Nanobody against bacterial ribosomal protein bL17: what each mutation does at the interface

The target is the large ribosomal subunit protein bL17 from bacteria, and the binder is a nanobody (VHH) of 114 residues. Both are numbered sequentially along the chains shown here, so the nanobody numbers don't follow an antibody scheme.

Target, bL17: MRHRVGGRKLQRTSSHRLALFRNQSAALIKHEQIITTLAKARELRPYTEKLITLAKKGGLANRRLAHSRLLDDTQLKKLFDVLAERYKDRNGGYTRIIKAGIRASDAAQMAVIELVDRDTTAKGQDSGPVQVEEQENEEA

Starting nanobody: QVQLQESGGGLVQAGGSLRLSCAASGSVYSNPFMGWYRQAPGKQREFVAISNDVQTVYAGSVKGRFTISRDNAKNTVYLQMNSLEPEDTAVYYCNVIQGGRKYWGQGTQVTVSA

Backbone model:
Amino acid sequence: MRHRVGGRKLQRTSSHRLALFRNQSAALIKHEQIITTLAKARELRPYTEKLITLAKKGGLANRRLAHSRLLDDTQLKKLFDVLAERYKDRNGGYTRIIKAGIRASDAAQMAVIELVDRDTTAKGQDSGPVQVEEQENEEA
Amino acid sequence: QVQLQESGGGLVQAGGSLRLSCAASGSVYSNPFMGWYRQAPGKQREFVAISNDVQTVYAGSVKGRFTISRDNAKNTVYLQMNSLEPEDTAVYYCNVIQGGRKYWGQGTQVTVSA
């Protein structure tokens, strides 16, 4: 069963699904880019974007609500201290999903999900030359 | 713009090994997902392995036989293929995923004879 069936009292996998989303959203906040299945990425997107929205609103009530969904104190701190400021002027669309191909043996579509405007320097900018300043104003 | 140059394909007997290389050039990010896909005649392209600095994922059919590795200073990804079987015969494609886009190499043929 890929989707929750509304109006029925079926509780299969809901605790397991919640734990999965907590772990994957914490990983996405931490690394800002992860690979998973396309189905999981599509469900993870709204889960993670709601956390960012709570962090942008700020305040103790929103922090407590985000904590109840995330449960990771370190990533909660990053969410409120770093991501809230980064996306201050953006209204939604904090994540992007890129299809990464299908495994024929089990038909699983893989996808990369990442934060828009992610901090690529925090993951080690360990290739290419360091860009030094360019002097465009030599006239002064 | 990312350009991909694959090498290392060829003909090998069953049980043999090959090492594929793929160098990425152009505007390459510091930690993109880079990986390998393959396509046998008459079949759709299938995922083989993909890696960045944090995650490595293998297709189940190659786990334990193939190893993906990276040289980030050279923007190069490798695929060490051991214990090759005729079912591994395919065109192998290098792939880079960055900036919301996928980039593909031209492919390198791997043929495994019985």
């Amino acid at each position: 069963m890929r989707h929750r069936v509304g109006g029925r009292k079926l509780q299969r996998t809901s605790s397991h699904r919640l734990a999965l989303f907590r772990n994957q959203s914490a990983a996405l906040i931490k690394h800002e880019q992860i690979i998973t299945t396309l189905a999981k990425a599509r469900e993870l997107r709204p889960y993670t974007e709601k956390l960012i929205t709570l962090a942008k609103k700020g305040g103790l009530a929103n922090r407590r609500l985000a904590h109840s969904r995330l449960l990771d104190d370190t990533q909660l701190k990053k969410l409120f201290d770093v991501l809230a400021e980064r996306y201050k002027d953006r209204n939604g669309g904090y994540t992007r999903i890129i299809k990464a191909g299908i495994r024929a043996s089990d038909a699983a579509q893989m996808a990369v999900i990442e934060l828009v405007d992610r901090d690529t320097t925090a993951k080690g900018q360990d290739s290419g030359p360091v860009q030094v300043e360019e002097q465009e104003n030599e006239e002064a | 713009q990312v350009q991909l140059q694959e090498s290392g394909g060829g003909l090998v007997q069953a049980g043999g090994s090959l090492r594929l290389s793929c160098a990425a050039s152009g505007s390459v990010y510091s930690n993109p997902f880079m990986g390998w896909y393959r396509q046998a005649p008459g079949k759709q392209r299938e995922f083989v392995a993909i890696s960045n600095d944090v995650q490595t994922v293998y297709a189940g059919s190659v786990k334990g036989r193939f190893t993906i590795s990276r040289d980030n200073a050279k923007n190069t990804v490798y695929l060490q293929m051991n214990s090759l079987e005729p079912e591994d015969t395919a065109v192998y494609y290098c792939n880079v995923i960055q900036g919301g886009r996928k980039y593909w190499g031209q492919g390198t043929q791997v043929t495994v004879s019985a």

The starting design sits across a strand-rich face of bL17. Phe33 in CDR1 packs on the target's Gln33, Ile34, Ile35 and Val112, while Ser30 hydrogen-bonds to the backbone of Thr120. From CDR2, Ile50 and Val57 pack on Ile35, Val54 packs on His31, and Gln55 packs on Ile34 and Ile35 and hydrogen-bonds to the backbone of Ile35. CDR3 brings Ile97 and Lys102 onto Ile98, with Lys102 also hydrogen-bonding to the backbone of Lys99. Two framework residues help: Tyr37 packs on Ala100 and hydrogen-bonds to its backbone, and Phe47 packs on Arg103.

Everything below, structures and outcomes alike, comes from a structural model: plausible predictions, not measurements. Each candidate is compared with the working design at that point.

1. The first candidate carries F33W in CDR1 and A59V in CDR2. Phe33 is the aromatic residue packed on the target's Gln33, Ile34, Ile35 and Val112; Ala59 only grazes the target's Arg103. In this model, F33W with A59V appears to leave the binder far worse at binding the target, so the starting design stays. Neither new side chain gets a dependable placement. Tryptophan is larger than phenylalanine and may not fit this patch, but the pair was tested together, so the blame can't be assigned.

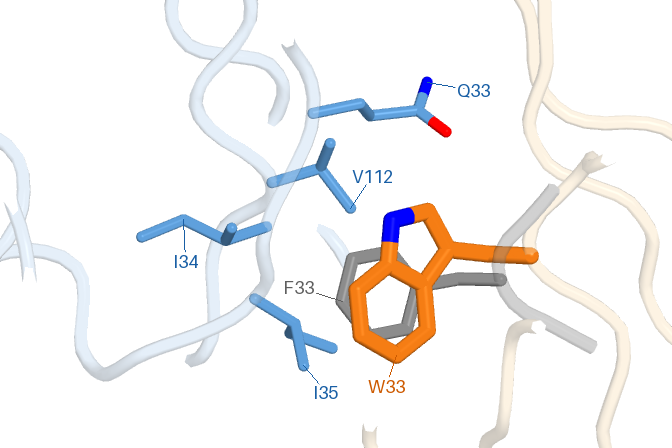
Close-up of F33W, with the old side chain in gray, the new one in orange and the target's Gln33, Ile34, Ile35 and Val112 in blue. These views use one predicted model apiece and draw its polar contacts as dashes; the description keeps to bonds found in a majority of the models.

2. Next come F33Y in CDR1 and V57A in CDR2. Phe33 has the same packing as before, and Val57 packs on the target's Ile35. Binding affinity following F33Y and V57A is predicted to turn out much lower, and the working design is unchanged. The model can't place either new residue reliably. Tyrosine adds a polar hydroxyl to a side chain that faces mostly hydrophobic residues, and alanine offers less surface than valine, so either change could plausibly contribute.

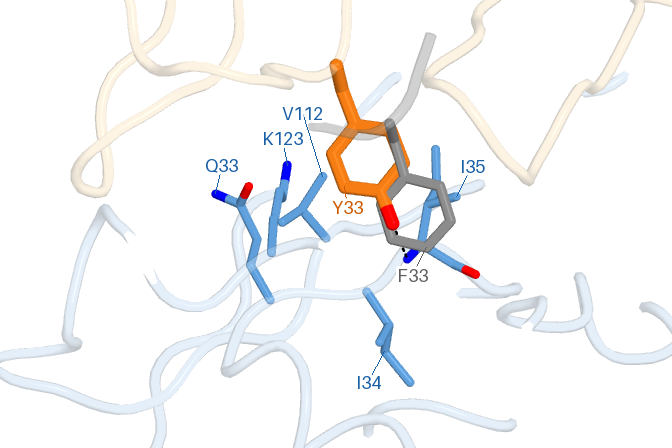
Close-up of F33Y with the target's Gln33, Ile34, Ile35, Val112 and Lys123.

3. This candidate combines Y58F in CDR2 with G100L in CDR3. Tyr58 makes only slight contact with the target's Arg103. Gly100 lies lightly against Arg96, Ile98 and Glu114 of the target. For the Y58F and G100L variant, the interface with the target is predicted to bind far worse, so it isn't carried forward. Again there is no trustworthy position for the new residues. A likely factor is size: leucine puts a bulky side chain where glycine had none, although Y58F isn't ruled out.

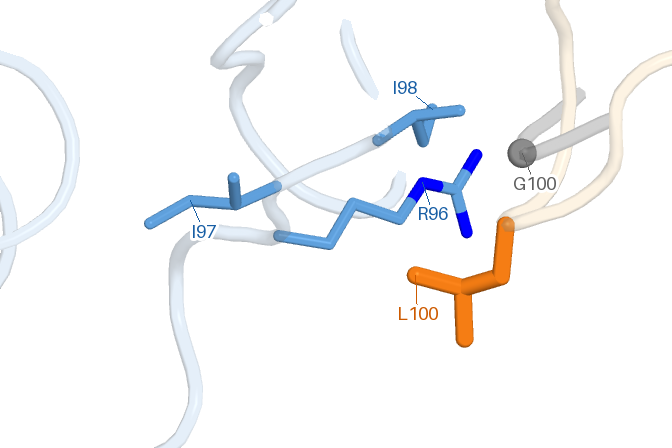
Close-up of G100L with the target's Arg96, Ile97 and Ile98.

4. The mutations here are Y29S in CDR1 and N52H in CDR2. Tyr29 skims the target's Arg118, and Asn52 lightly touches the target's Gln33. Relative to the running best, Y29S and N52H together are predicted to weaken the association with the target severely. The working design is still the starting one. The new side chains have no reliable placement, and the slight contacts of the old ones don't explain so large a drop.

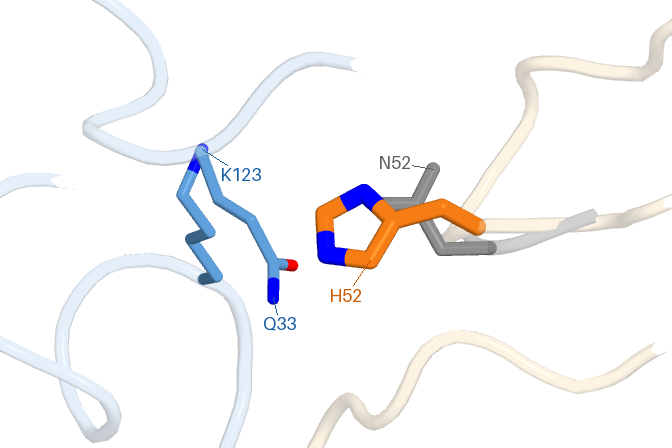
Close-up of N52H, with the variant laid onto the earlier design's pose, near the target's Gln33 and Lys123.

5. Position 52 changes again, this time as N52D, together with G99S in CDR3. Asn52 still has only its slight contact with the target's Gln33, and Gly99 lightly touches Arg96 and Glu114. In this model, N52D with G99S appears to leave the binder better at binding the target, and this becomes the working design. Asp52 now packs on the target's Lys123 and forms a salt bridge with it. Ser99 hydrogen-bonds to Arg118 through its side chain and to Glu114 through its backbone. The whole pose shifts, and the backbones of Asn31 and Gly60 pick up hydrogen bonds to Lys123 and Ser105. The opposite charges of aspartate and lysine probably help, but the two mutations aren't separated.

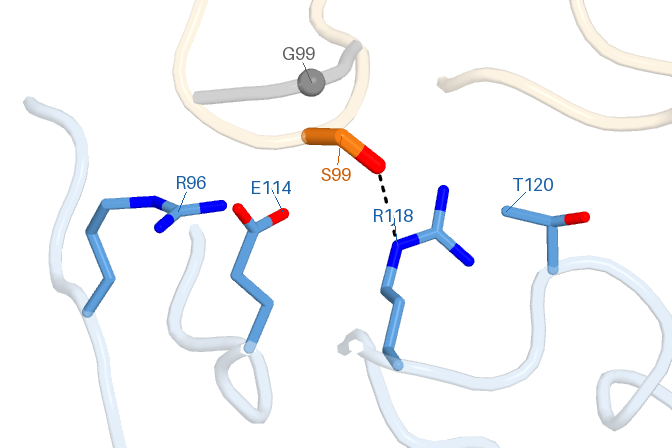
Close-up of G99S, with the old binder laid onto the new pose, near the target's Arg96, Glu114, Arg118 and Thr120.

6. On that new background, the candidate has P32A in CDR1 and Q55E in CDR2. Pro32 only grazes the target's Lys123, whereas Gln55 packs on Ile34 and Ile35 and hydrogen-bonds to the backbone of Ile35. Binding affinity following P32A and Q55E is expected to be much lower, and the working design stays put. Ala32 touches Lys123 as slightly as proline did. Glu55 keeps only light contact with the two isoleucines and loses the hydrogen bond, and Ser99 also loses its bond to Arg118. Glutamate is almost the same size as glutamine, so the added negative charge is the likelier problem at position 55.

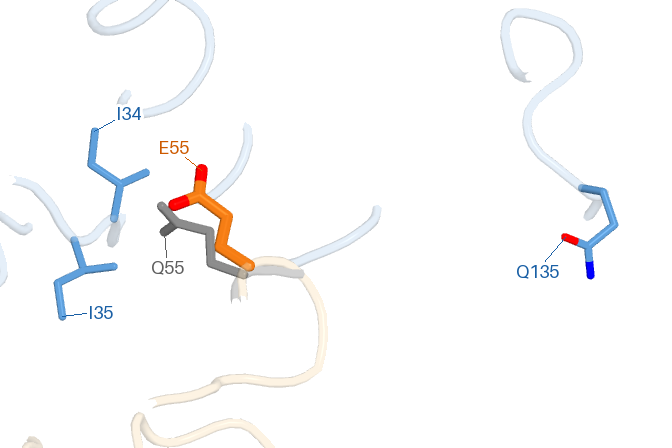
Close-up of Q55E with the target's Ile34, Ile35 and Gln135.

7. Now T56H in CDR2 is paired with Q98N in CDR3. Thr56 has a marginal contact with the target's Glu136, and Gln98 a similar one with Gln33. For the T56H and Q98N variant, the interface with the target is modelled as binding worse, though not drastically so, and the mutations are dropped. His56 has no lasting contact with the target. Asn98 lightly touches Gln33, Glu114 and Arg118, while the backbone hydrogen bond from Gly60 to Ser105 disappears. These contacts give no clear reason for the result.

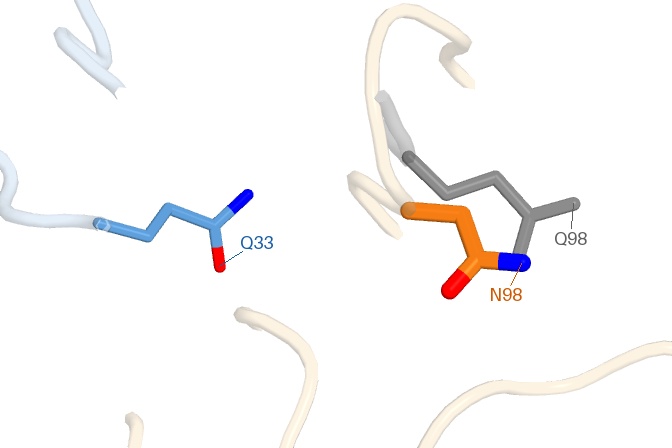
Close-up of Q98N with the target's Gln33.

8. Position 59 comes up again as A59Q in CDR2, alongside R101E in CDR3. Ala59 makes slight contact with the target's Arg103, and Arg101 does the same with Ile98. Relative to the running best, A59Q and R101E are predicted to strengthen the association with the target, so both are carried forward. Gln59 packs on Ala104 and hydrogen-bonds to the backbone of Ser105, whereas Glu101 touches Ile98 no more than arginine did. The visible gain is at position 59, where a longer, polar side chain can reach what alanine couldn't. The contribution of R101E remains unknown.

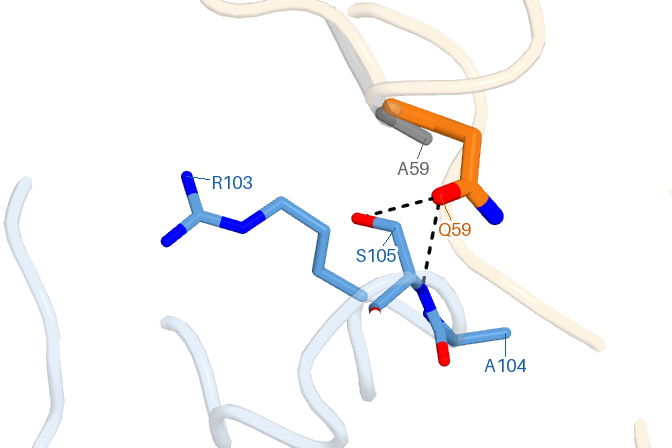
Close-up of A59Q with the target's Arg103, Ala104 and Ser105.

9. Two neighbors in CDR1 change here: Y29E and S30V. In the current pose, Tyr29 packs on the target's Thr120, and Ser30 has only a light contact with the same residue. In this model, Y29E with S30V appears to leave the binder better at binding the target, and the pair joins the working design. Glu29 keeps the packing on Thr120 and adds a salt bridge with Arg118, a sensible pairing of opposite charges. Val30 still touches Thr120 only lightly, so its share of the gain is unclear.

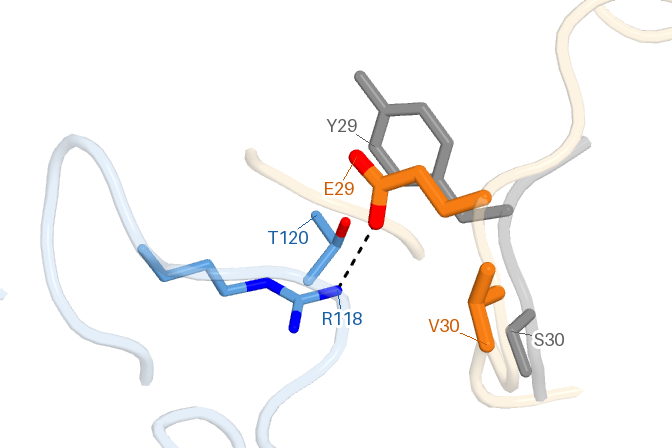
Close-up of Y29E and S30V with the target's Arg118 and Thr120.

10. The next candidate has E29P in CDR1 and T56V in CDR2. Glu29 holds the salt bridge with the target's Arg118 and packs on Thr120; Thr56 now lies lightly against Glu133. Binding affinity following E29P and T56V is predicted to be much lower, and the working design keeps both original residues. Neither Pro29 nor Val56 maintains contact with the target. Gln59 also loses its packing on Ser105, and Ile97 its packing on Ala100. Proline has no charge to offer Arg118, which probably matters, though T56V came along too.

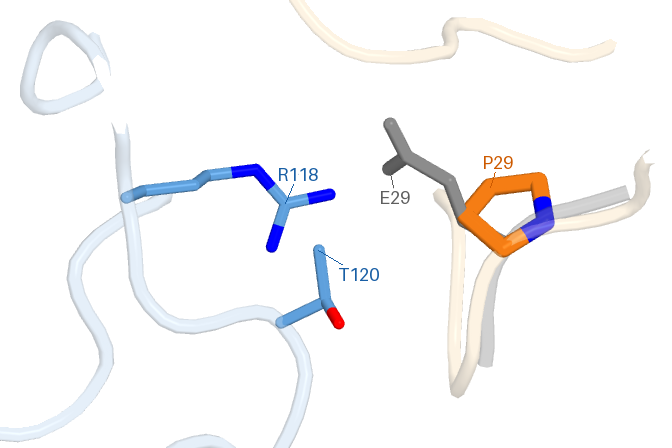
Close-up of E29P with the target's Arg118 and Thr120.

11. F33W returns on the improved background, this time with Q98N in CDR3. Phe33 still packs on the target's Gln33, Ile34, Ile35 and Val112, and Gln98 lightly touches Gln33, Ile98 and Glu114. For the F33W and Q98N variant, the interface with the target is predicted to bind far worse, so neither mutation is kept. As in the first candidate, the model finds no dependable placement for the changed residues. Tryptophan's extra bulk remains a reasonable suspect, but it has again been tested only in company.

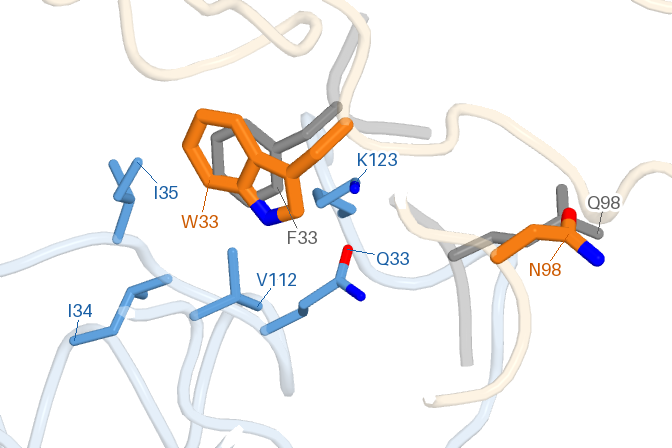
Close-up of F33W and Q98N with the target's Gln33, Ile34, Ile35, Val112 and Lys123.

12. Here D52N in CDR2 is combined with S99R in CDR3. Asp52 packs on the target's Lys123 and forms a salt bridge with it, while Ser99 hydrogen-bonds to Arg118. Relative to the running best, D52N and S99R are predicted to weaken the association with the target severely, and the working design is unchanged. Asn52 merely grazes Gln33, and Arg99 merely grazes Arg96 and Glu114. Val30 and Val57 gain some packing, but the backbone hydrogen bonds from Asn31 to Lys123 and between Phe47 and Ile102 are lost. Asparagine is neutral, so it can't replace the salt bridge.

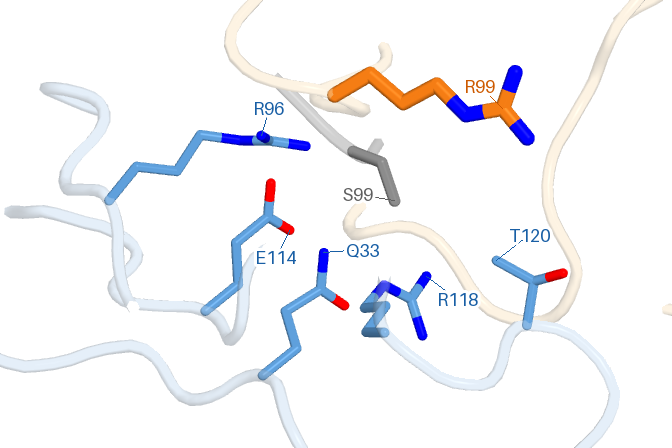
Close-up of S99R with the target's Gln33, Arg96, Glu114, Arg118 and Thr120.

13. D52N appears again, now with S99G, which puts the starting residues back at both positions. The contacts at stake are the same: Asp52 with the target's Lys123, and Ser99 with Arg118. In this model, D52N with S99G appears to leave the binder far worse at binding the target, and the candidate is set aside. Asn52 finds a hydrogen bond to Gln33, but Gly99 has only light contact with Arg96 and Glu114. Asn31 loses its contacts with Lys123, and Phe47 its backbone bond with Ile102. One neutral hydrogen bond apparently doesn't make up for the lost salt bridge and the other losses.

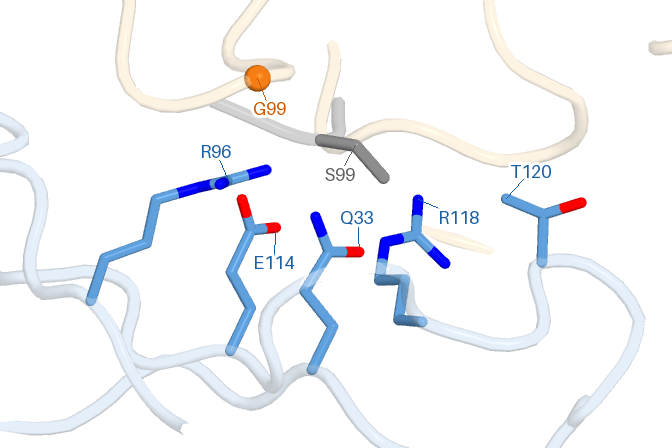
Close-up of S99G with the target's Gln33, Arg96, Glu114, Arg118 and Thr120.

14. Both mutations are in CDR2 this time: T56S and Q59R. Thr56 lightly touches the target's Glu133. Gln59 packs on Arg103, Ala104 and Ser105, and hydrogen-bonds to both the backbone and the side chain of Ser105. Binding affinity following T56S and Q59R is computed to be lower, a plain loss rather than a collapse, so the working design stands. Neither Ser56 nor Arg59 holds a lasting contact. Tyr37, Arg45 and Lys102 gain contacts with neighboring target residues, but Phe47 loses its contacts with Ile102 and Arg103. Arginine at 59 may be repelled by the target's Arg103, since both are positively charged.

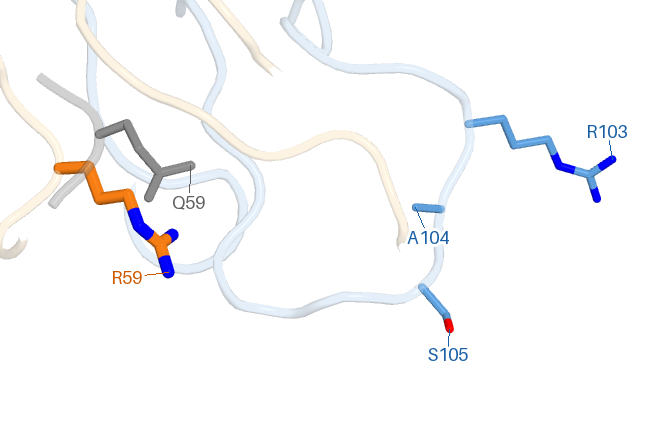
Close-up of Q59R with the target's Arg103, Ala104 and Ser105.

15. This candidate joins E29F in CDR1 to S99R in CDR3. Glu29 has its salt bridge with the target's Arg118 and packs on Thr120, and Ser99 hydrogen-bonds to that same Arg118. For the E29F and S99R variant, the interface with the target is predicted to bind far worse, and it goes no further. Phe29 still packs on Thr120, but the salt bridge is gone, and Arg99 makes only slight contact with Arg96 and Glu114. Both links to Arg118 vanish at once: phenylalanine has no charge, and arginine has the same charge as Arg118.

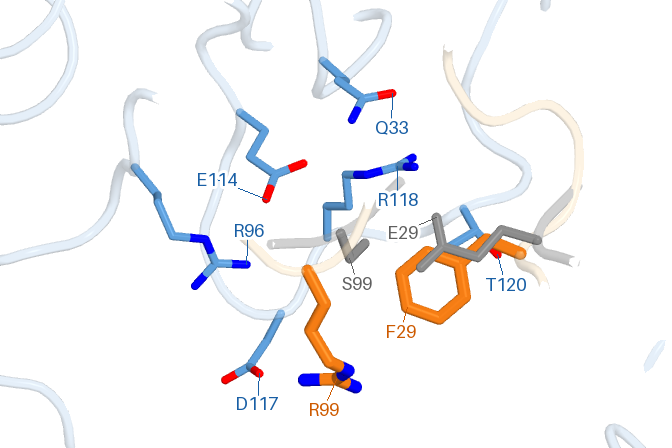
Close-up of S99R and E29F with the target's Gln33, Arg96, Glu114, Asp117, Arg118 and Thr120.

16. Two CDR2 mutations seen earlier, D52N and Q55E, now come together. Asp52 is the salt-bridge partner of the target's Lys123. Gln55 packs on Ile34, Ile35 and Val132 and hydrogen-bonds to the backbone of Ile35. Relative to the running best, D52N and Q55E are predicted to weaken the association with the target severely, leaving the working design as it is. The model gives neither new residue a reliable position. The pair removes a negative charge near Lys123 and adds one beside hydrophobic residues, which looks like the wrong way round for this surface.

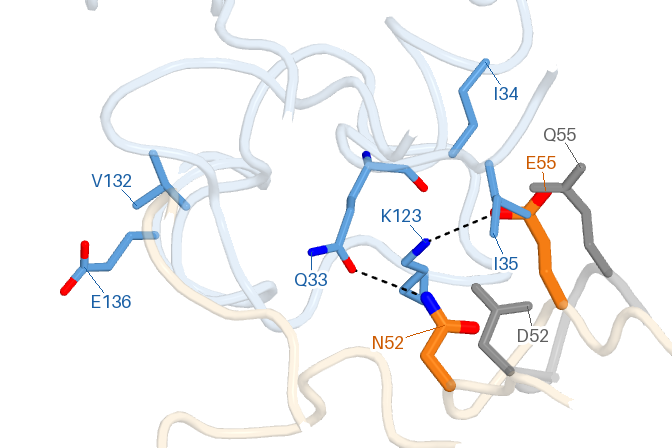
Close-up of Q55E and D52N with the target's Gln33, Ile34, Ile35, Lys123, Val132 and Glu136.

17. Finally, Q59A in CDR2 is paired with S99R in CDR3. Gln59 packs on the target's Arg103, Ala104 and Ser105 with its two hydrogen bonds to Ser105, and Ser99 hydrogen-bonds to Arg118. In this model, Q59A with S99R appears to leave the binder far worse at binding the target, so the working design survives. Ala59 only skims Arg103, and Arg99 only skims Arg96 and Glu114. Alanine is too short and nonpolar to replace glutamine's contacts, but S99R may account for part of the loss.

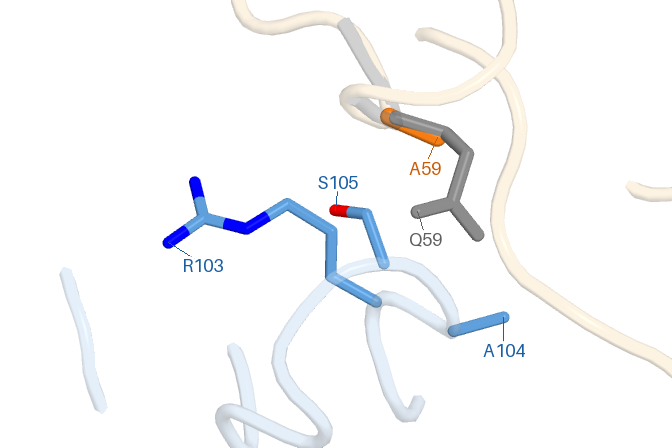
Close-up of Q59A with the target's Arg103, Ala104 and Ser105.

The best design overall is therefore the one reached with Y29E and S30V, which also carries N52D, G99S, A59Q and R101E. It is predicted to bind far better than the starting nanobody, with a confidently modelled interface.

Final nanobody: QVQLQESGGGLVQAGGSLRLSCAASGSVEVNPFMGWYRQAPGKQREFVAISDDVQTVYQGSVKGRFTISRDNAKNTVYLQMNSLEPEDTAVYYCNVIQSGEKYWGQGTQVTVSA

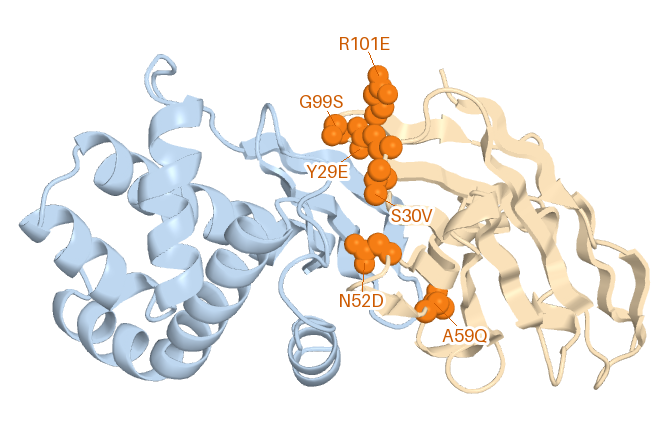
The whole final complex, with the target in pale blue, the binder in pale orange and the side chains that differ from the start shown as orange spheres.

So what does this face of bL17 want from a binder? The predictions favor a hydrophobic center with polar and acidic residues around it. At the center, Phe33 sits against Ile34, Ile35 and Val112, and both tryptophan and tyrosine fare badly there, though always alongside another mutation. Gln55 is best left neutral: glutamate does badly both times, again in company. Around the edge, the target's basic residues favor acids, with Asp52 facing Lys123 and Glu29 facing Arg118. Asparagine at 52, and proline or phenylalanine at 29, give up those salt bridges.

Position 59 favors a side chain that is long, polar and uncharged, as glutamine is; alanine loses the reach, and arginine loses the contact. Position 99 favors a small polar serine near Arg118. Arginine there accompanies a large predicted loss every time, but it is never tested alone. Gly100 is probably best kept small. Mutations at Thr56 and Gln98 bring no gain in any combination, and their contacts don't explain why. In short, the predictions favor keeping the hydrophobic center intact, placing acids opposite Lys123 and Arg118, and avoiding extra positive charge near Arg103 and Arg118.